Minibinder replacements against RNA polymerase subunit sigma-24

The starting design is an 88-residue minibinder: GDDIEDELSELAKEILEALREFAELEKSNPGGNDDKLRGIASHIKKLKGNAEKALQDDDDDDDEEDFKKFIEILLMILEIALRRFESQ

Its target is RNA polymerase subunit sigma-24, possibly a single domain of it: MGVGQDSFISYYEKYKDKIYLYFLYRVNFNRDTAEDLTSEVFLKALKSFENFDHNRSFQAWIYAIAHNHLVNYYRTAKREVELTENIFSTKEDIKKIEVNYELDLVLKEINGLEDSDKEILLMRFVDELTNPEIADLLDKEEGAIRTKISRSLDKLRKKLEK

Predicted structure:
Amino acid sequence: MGVGQDSFISYYEKYKDKIYLYFLYRVNFNRDTAEDLTSEVFLKALKSFENFDHNRSFQAWIYAIAHNHLVNYYRTAKREVELTENIFSTKEDIKKIEVNYELDLVLKEINGLEDSDKEILLMRFVDELTNPEIADLLDKEEGAIRTKISRSLDKLRKKLEK
Amino acid sequence: GDDIEDELSELAKEILEALREFAELEKSNPGGNDDKLRGIASHIKKLKGNAEKALQDDDDDDDEEDFKKFIEILLMILEIALRRFESQ
Repeated sequence: MGVGQDSFISYYEKYKDKIYLYFLYRVNFNRDTAEDLTSEVFLKALKSFENFDHNRSFQAWIYAIAHNHLVNYYRTAKREVELTENIFSTKEDIKKIEVNYELDLVLKEINGLEDSDKEILLMRFVDELTNPEIADLLDKEEGAIRTKISRSLDKLRKKLEK
Repeated sequence: GDDIEDELSELAKEILEALREFAELEKSNPGGNDDKLRGIASHIKKLKGNAEKALQDDDDDDDEEDFKKFIEILLMILEIALRRFESQ
């Protein structure tokens, strides 16, 4: 067995479930779609593995591949869906937001956040990416990520207290 | 992350999934899925208890504090969901 193949297999086993969950939360919990996107990401990763800089985080690298793949998936399907809305509602239900249900009202308040705020919270608290990893992924400064997380949490808390 | 952050992340994932299932059942048949909603409400009460215990573990780690703030927000949403269920 080649050393590169053993190393990739170890990374695959470590990260396959994490990448699956990344997609699951971003494709309306469609398990078949999340499985397909996950397989496609790791195939892309395998094909590019010799170009992976082993002085850098594999986690940052594989999540960058997954994020770019998700963007292409929505562009190809001609879908432009807010990522947090996929977690809390279906695409069709977003247009018909009625105030008759308190949980739907809470989801509407979360929709008041920018898409980037919602994505940063998912990356930090669900995907467990570190602030430097999120900064690298989004091409932003770490301080800006820390500030955005703090402000997004404060916005949500204030909306829920009203 | 360390063991505490992993536990908080898993708790957050369970809360988000439970909230999603609750919202889906409410939309598909308002007031008509009592047994399934009662099961989710019981699970939500358990998640609320776990969240309250996690918030009592007062550690001065800044990263852990952000997780606790996120859990507090999820807890507020859980309380709204439970009140919605109980008021019907």

Every structure and outcome here is computed, not measured.

The binder docks through helices 1 and 3. On helix 1, Ser9 and Lys13 hydrogen-bond to the target backbone at Phe125 and Val126. On helix 3, Phe67 and Phe70 meet target Phe125, while Ile73, Met76 and Ile77 gather around target Leu160. Each candidate carries replacements in the reference, the best design so far. Replaced residues belong to the binder, and their contact partners to the target.

F67D replaces a helix 3 ring that rests on target Arg124 and Phe125. For F67D, predicted binding is lower. Asp67 forms a salt bridge with Arg124, but the pose shifts, and the charge pair probably cannot make up for lost aromatic packing.

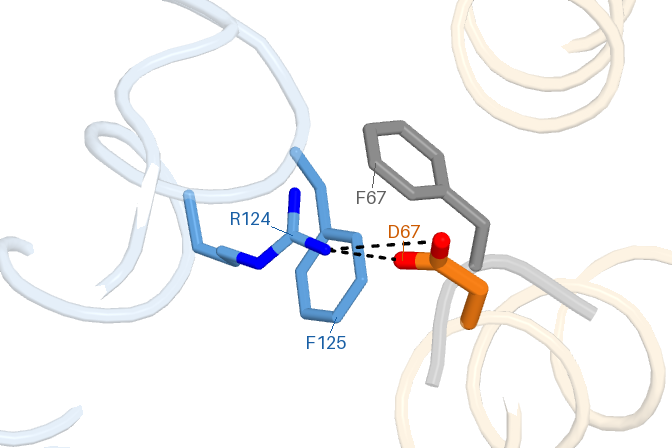
F67D beside target Arg124 and Phe125, with the old side chain gray, the new one orange and target residues blue. Here and below, any dashes link polar atoms that lie close in one sampled model; the discussion ignores those that don't recur across predictions.

A12I enlarges a helix 1 alanine with no stable target contact. The variant should bind more tightly than the reference, and takes its place. Ile12 reaches target Phe125, likely burying more of that ring, and binder Glu72 gains a salt bridge to target Arg157.

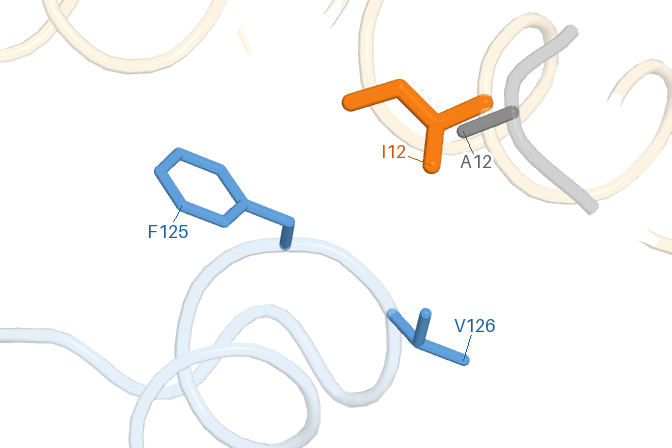
A12I beside target Phe125 and Val126.

I80K puts a charge on helix 3, where isoleucine grazes target Glu102 and Val106. As a result, predicted affinity is neither gained nor lost, and the reference stays. Lys80 only brushes Glu109 and Leu160, suggesting a tolerant edge position.

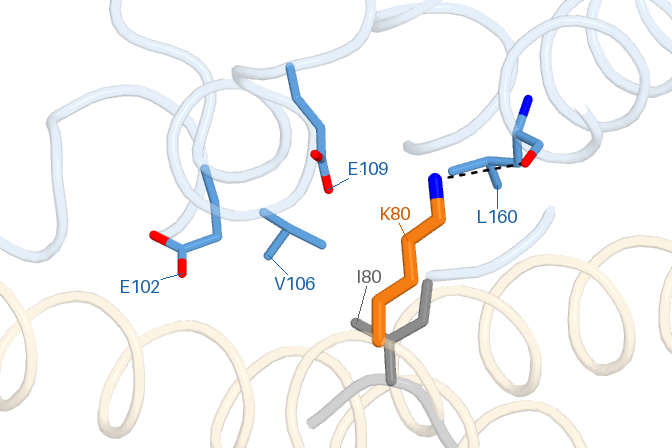
I80K with target Glu102, Val106, Glu109 and Leu160.

F67M, F70M, I73M and R84Q come together on helix 3. The phenylalanines share target Phe125, Ile73 lies against Leu153, Leu156, Arg157 and Leu160, and Arg84 skims Asn100 and Tyr101. The prediction is strongly unfavorable. No reliable docking emerges. Flexible methionines may fit this surface poorly, but no single replacement can be blamed.

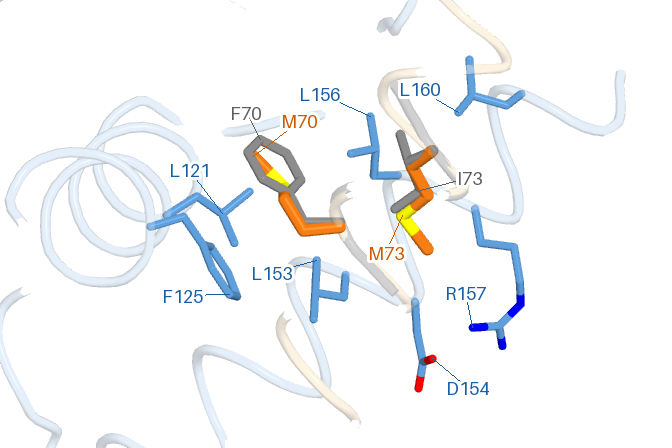
I73M and F70M near target Phe125, Leu153, Leu156 and Leu160.

R84I alone replaces the helix 3 arginine that skims target Asn100 and Tyr101. For R84I, predicted binding is much lower. Ile84 settles against Val99 and Leu103, and binder Glu26 reaches target Asn100. These added contacts do not explain the loss.

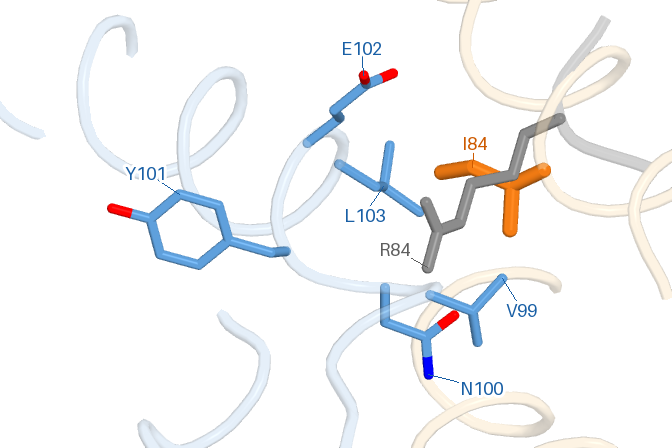
R84I beside target Val99 through Leu103.

R20V, on helix 1, joins F67Y, F70K and R84Q. Arg20 hydrogen-bonds to the backbone of target Asn28 and leans on Phe29, while Phe70 covers Phe125 and Leu153. This variant should bind far less tightly than the reference. Its placement is uncertain, perhaps partly because Lys70 brings a charge into a hydrophobic patch.

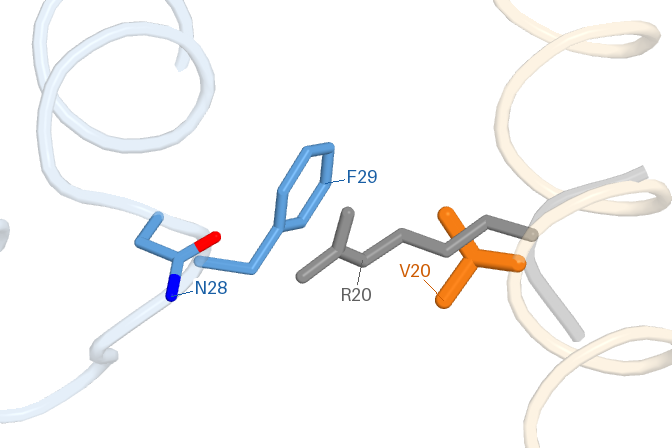
R20V near target Asn28 and Phe29, with the variant laid onto the reference pose.

K13Y replaces the helix 1 lysine that touches target Leu21, bonds to the Val126 backbone and pairs with Glu128. As a result, much predicted affinity is lost. Tyr13 lies against Leu21 and Tyr25 but makes neither polar link, which is the likely cost.

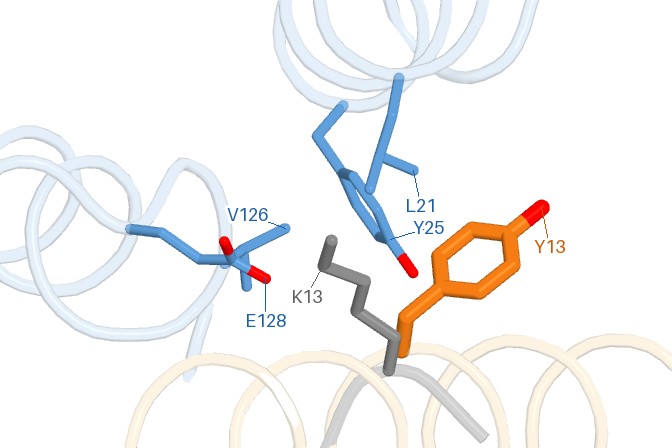
K13Y with target Leu21, Tyr25, Val126 and Glu128.

D6R, K13R, E72F and I73L span both helices. Asp6 and Lys13 sit by target Glu128, Glu72 pairs with Arg157, and Ile73 rests among the target leucines. The prediction is unfavorable. Arg13 keeps the polar links and Leu73 the same partners, but Arg6 hardly reaches Glu128 and binder Ser9 loses its bond to it. Phe72 gives up the salt bridge, one possible cause.

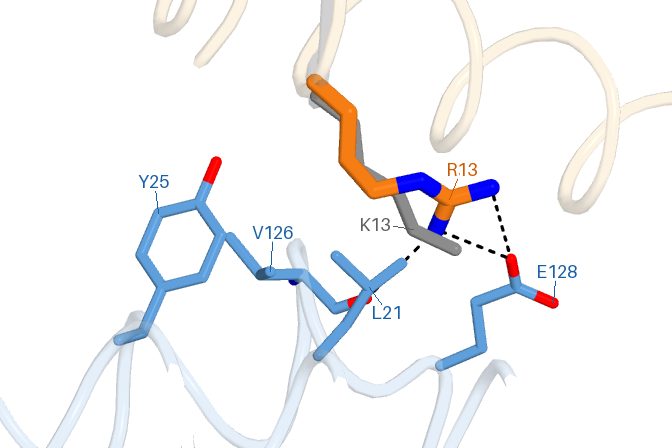
K13R with target Leu21, Tyr25, Val126 and Glu128.

E72I changes only the helix 3 partner of target Arg157. For E72I, predicted binding is lower. Ile72 finds no lasting contact, like Phe72 before it, which suggests that the salt bridge is useful.

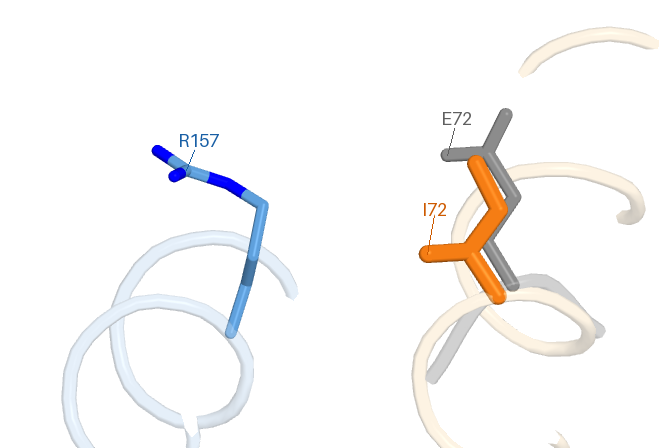
E72I beside target Arg157.

F70H alters the helix 3 ring lying on target Phe125 and Leu153. The variant should bind far less tightly than the reference. This one change leaves no dependable pose, probably because histidine is too small and polar for the patch.

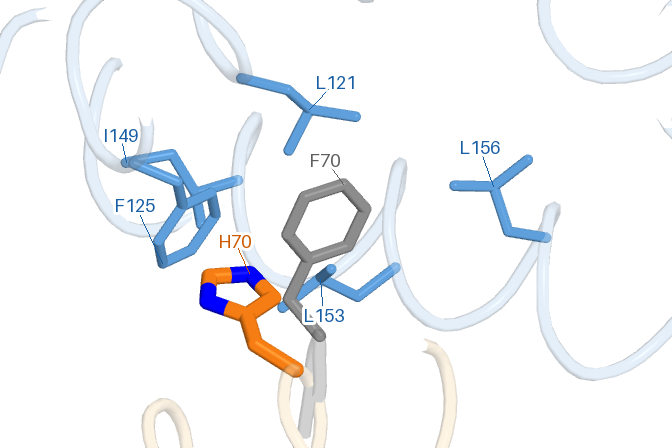
F70H near target Phe125 and Leu153, with the variant laid onto the reference pose.

K13R, E17M and R20H on helix 1 accompany I80K. Lys13 holds target Val126 and Glu128, Glu17 grazes Tyr25, Arg20 meets Asn28 and Phe29, and Ile80 brushes Glu102 and Val106. As a result of the set, predicted affinity is gained, and this candidate becomes the reference. Arg13 keeps lysine's polar links and adds packing and a backbone hydrogen bond with Tyr25. Met17 rests on Phe29, His20 on Asn28 and Phe29, and Lys80 on Leu160. Fuller coverage of the target's aromatic rings may explain the gain, though the credit cannot be divided.

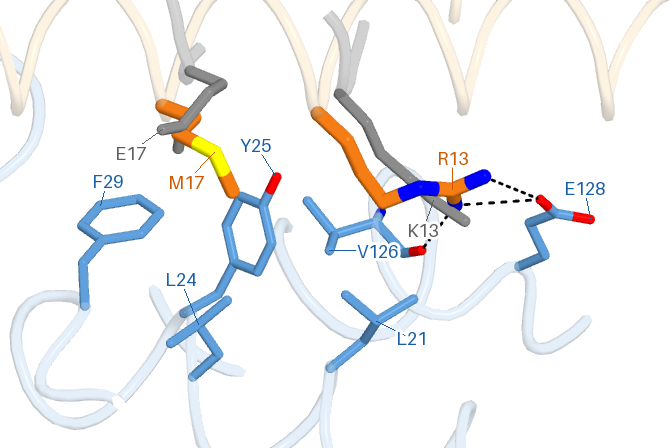
K13R and E17M with target Tyr25, Phe29, Val126 and Glu128.

M76L shortens a helix 3 side chain touching target Leu160 and Glu161. The prediction shows no real effect, and the reference stays. Leu76 retains only Leu160, so the Glu161 contact seems dispensable.

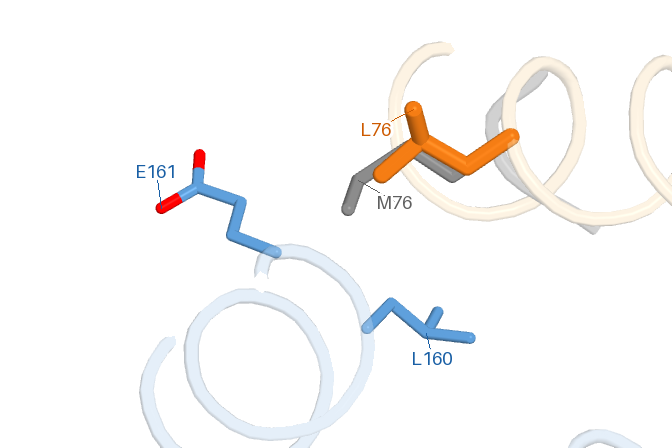
M76L beside target Leu160 and Glu161.

I77L rebranches the neighboring residue, which contacts target Val106, Ile110 and Leu160. For I77L, predicted binding is steady, and the replacement is not kept. Leu77 lets go of Ile110 but holds the others, apparently enough hydrophobic cover.

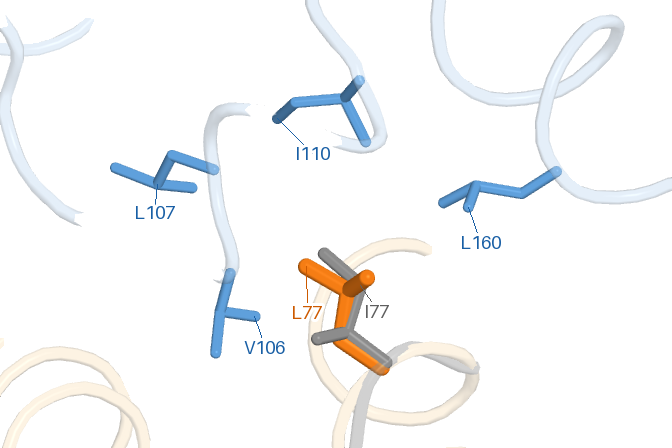
I77L with target Val106, Leu107, Ile110 and Leu160.

I12M, L16V and L19Y on helix 1 come with I77E. Ile12 touches target Phe125, Leu16 touches Tyr25, and Leu19 and Ile77 share Val106. The variant should bind far less tightly than the reference. Met12 keeps Phe125, Val16 switches to Leu103, and Tyr19 meets Leu105 and Val106. Glu77 lands near target Glu109, and binder Ser9 and Arg13 each lose a backbone hydrogen bond. Charge repulsion and a disturbed helix 1 may both contribute.

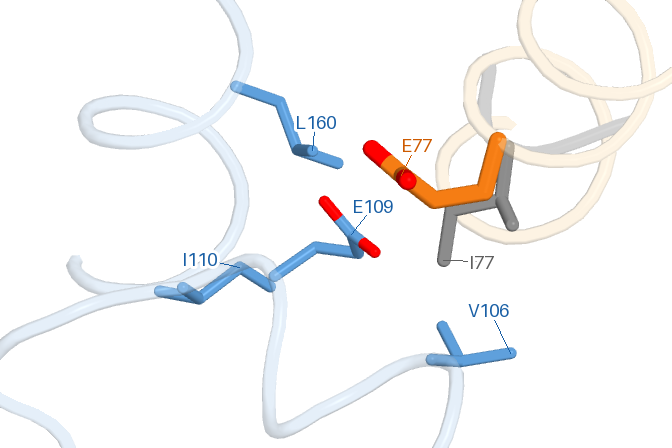
I77E with target Val106, Glu109, Ile110 and Leu160.

L8M changes a helix 1 leucine with no persistent target contact. As a result, predicted affinity is neither gained nor lost, and the reference stands. Met8 also stays clear of the target, presumably the reason.

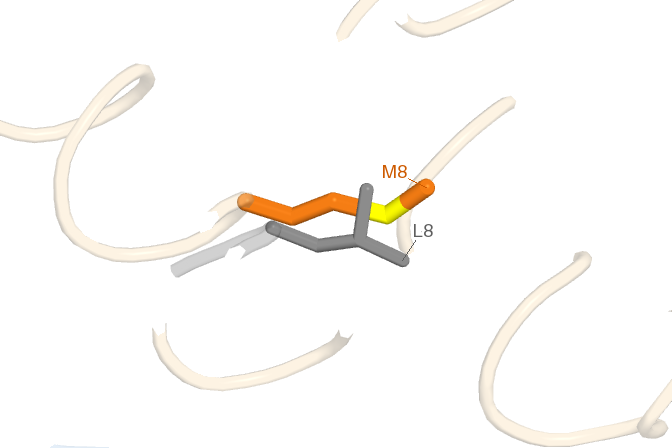
L8M, with no target residue close enough to draw.

D6N and E26H on helix 1 join K69H and F70W on helix 3. Asp6 lies near target Glu128, Glu26 has no regular partner, Lys69 touches Leu153, and Phe70 covers Phe125 and Leu153. The prediction is strongly unfavorable. Asn6 and His69 make only glancing contacts, while His26 bonds to Asn100 and Trp70 adds Leu156. The contacts give no clear cause, although tryptophan may crowd its site.

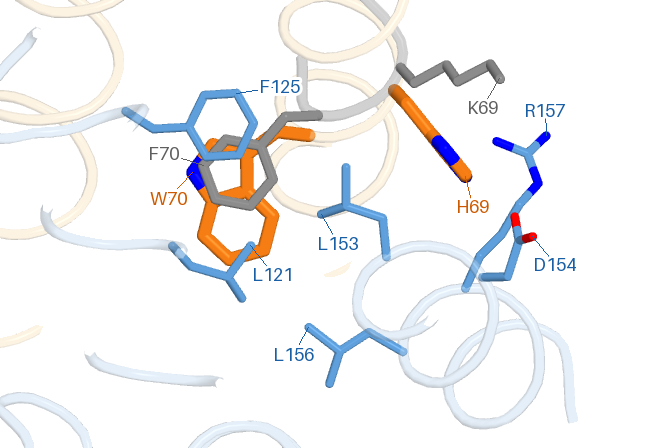
F70W and K69H near target Phe125, Leu153, Leu156 and Arg157.

R13W, M17V, L19V and E26W all fall on helix 1. Arg13 ties together target Tyr25, Val126 and Glu128, Met17 covers Phe29, Leu19 meets Val106 and Leu107, and Glu26 is free. For this set, predicted binding is much lower. Trp13 touches only Leu21, the valines lose most packing, and Trp26 reaches Asn100. As with K13Y, the missing polar links probably matter.

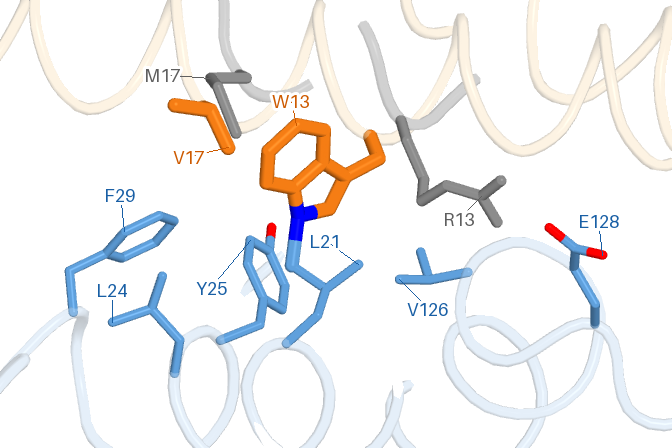
R13W and M17V with target Leu21, Tyr25, Phe29, Val126 and Glu128.

E5A, R13Q and A23L on helix 1 accompany F67Y. Glu5 pairs with target Arg124, Arg13 holds its polar network, Ala23 has no partner, and Phe67 lies on Arg124 and Phe125. The variant should bind far less tightly than the reference. Tyr67 hydrogen-bonds to Arg124, Ala5 and Leu23 make no stable contact, and Gln13 keeps only the Tyr25 bond. The lost salt bridges plausibly contribute.

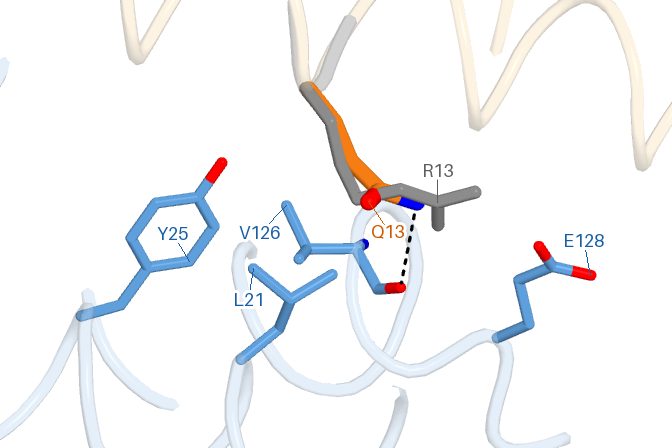
R13Q with target Leu21, Tyr25, Val126 and Glu128.

The best design carries A12I, K13R, E17M, R20H and I80K. Its interface is confidently modelled, and it is predicted to bind far better than the start.

Its sequence is: GDDIEDELSELIREILMALHEFAELEKSNPGGNDDKLRGIASHIKKLKGNAEKALQDDDDDDDEEDFKKFIEILLMILEKALRRFESQ

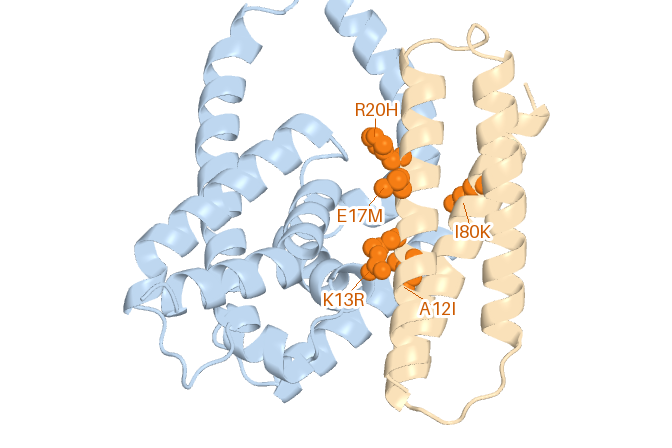
The final complex, target pale blue and binder pale orange, with side chains that differ from the start as orange spheres.

The predictions favor a binder that surrounds target Phe125 with hydrophobic side chains: isoleucine at 12 and phenylalanines at 67 and 70. Aliphatic residues at binder positions 73, 76 and 77 suit the surface around target Leu160, with leucine tolerated at 76 or 77. Position 13 needs a long positive side chain that reaches target Glu128 and the Val126 backbone, and glutamate at 72 suits target Arg157. Binder Arg13, Met17, His20 and Lys80 are favored as a set, and Arg84 is worth keeping for unclear reasons.

The predictions disfavor an aromatic ring at 13, aspartate at 67, histidine at 70 and isoleucine at 72 or 84. Other changes at 70 and an acid at 77 also look risky, though they appear only in combinations. Extra contacts alone do not ensure better predicted binding.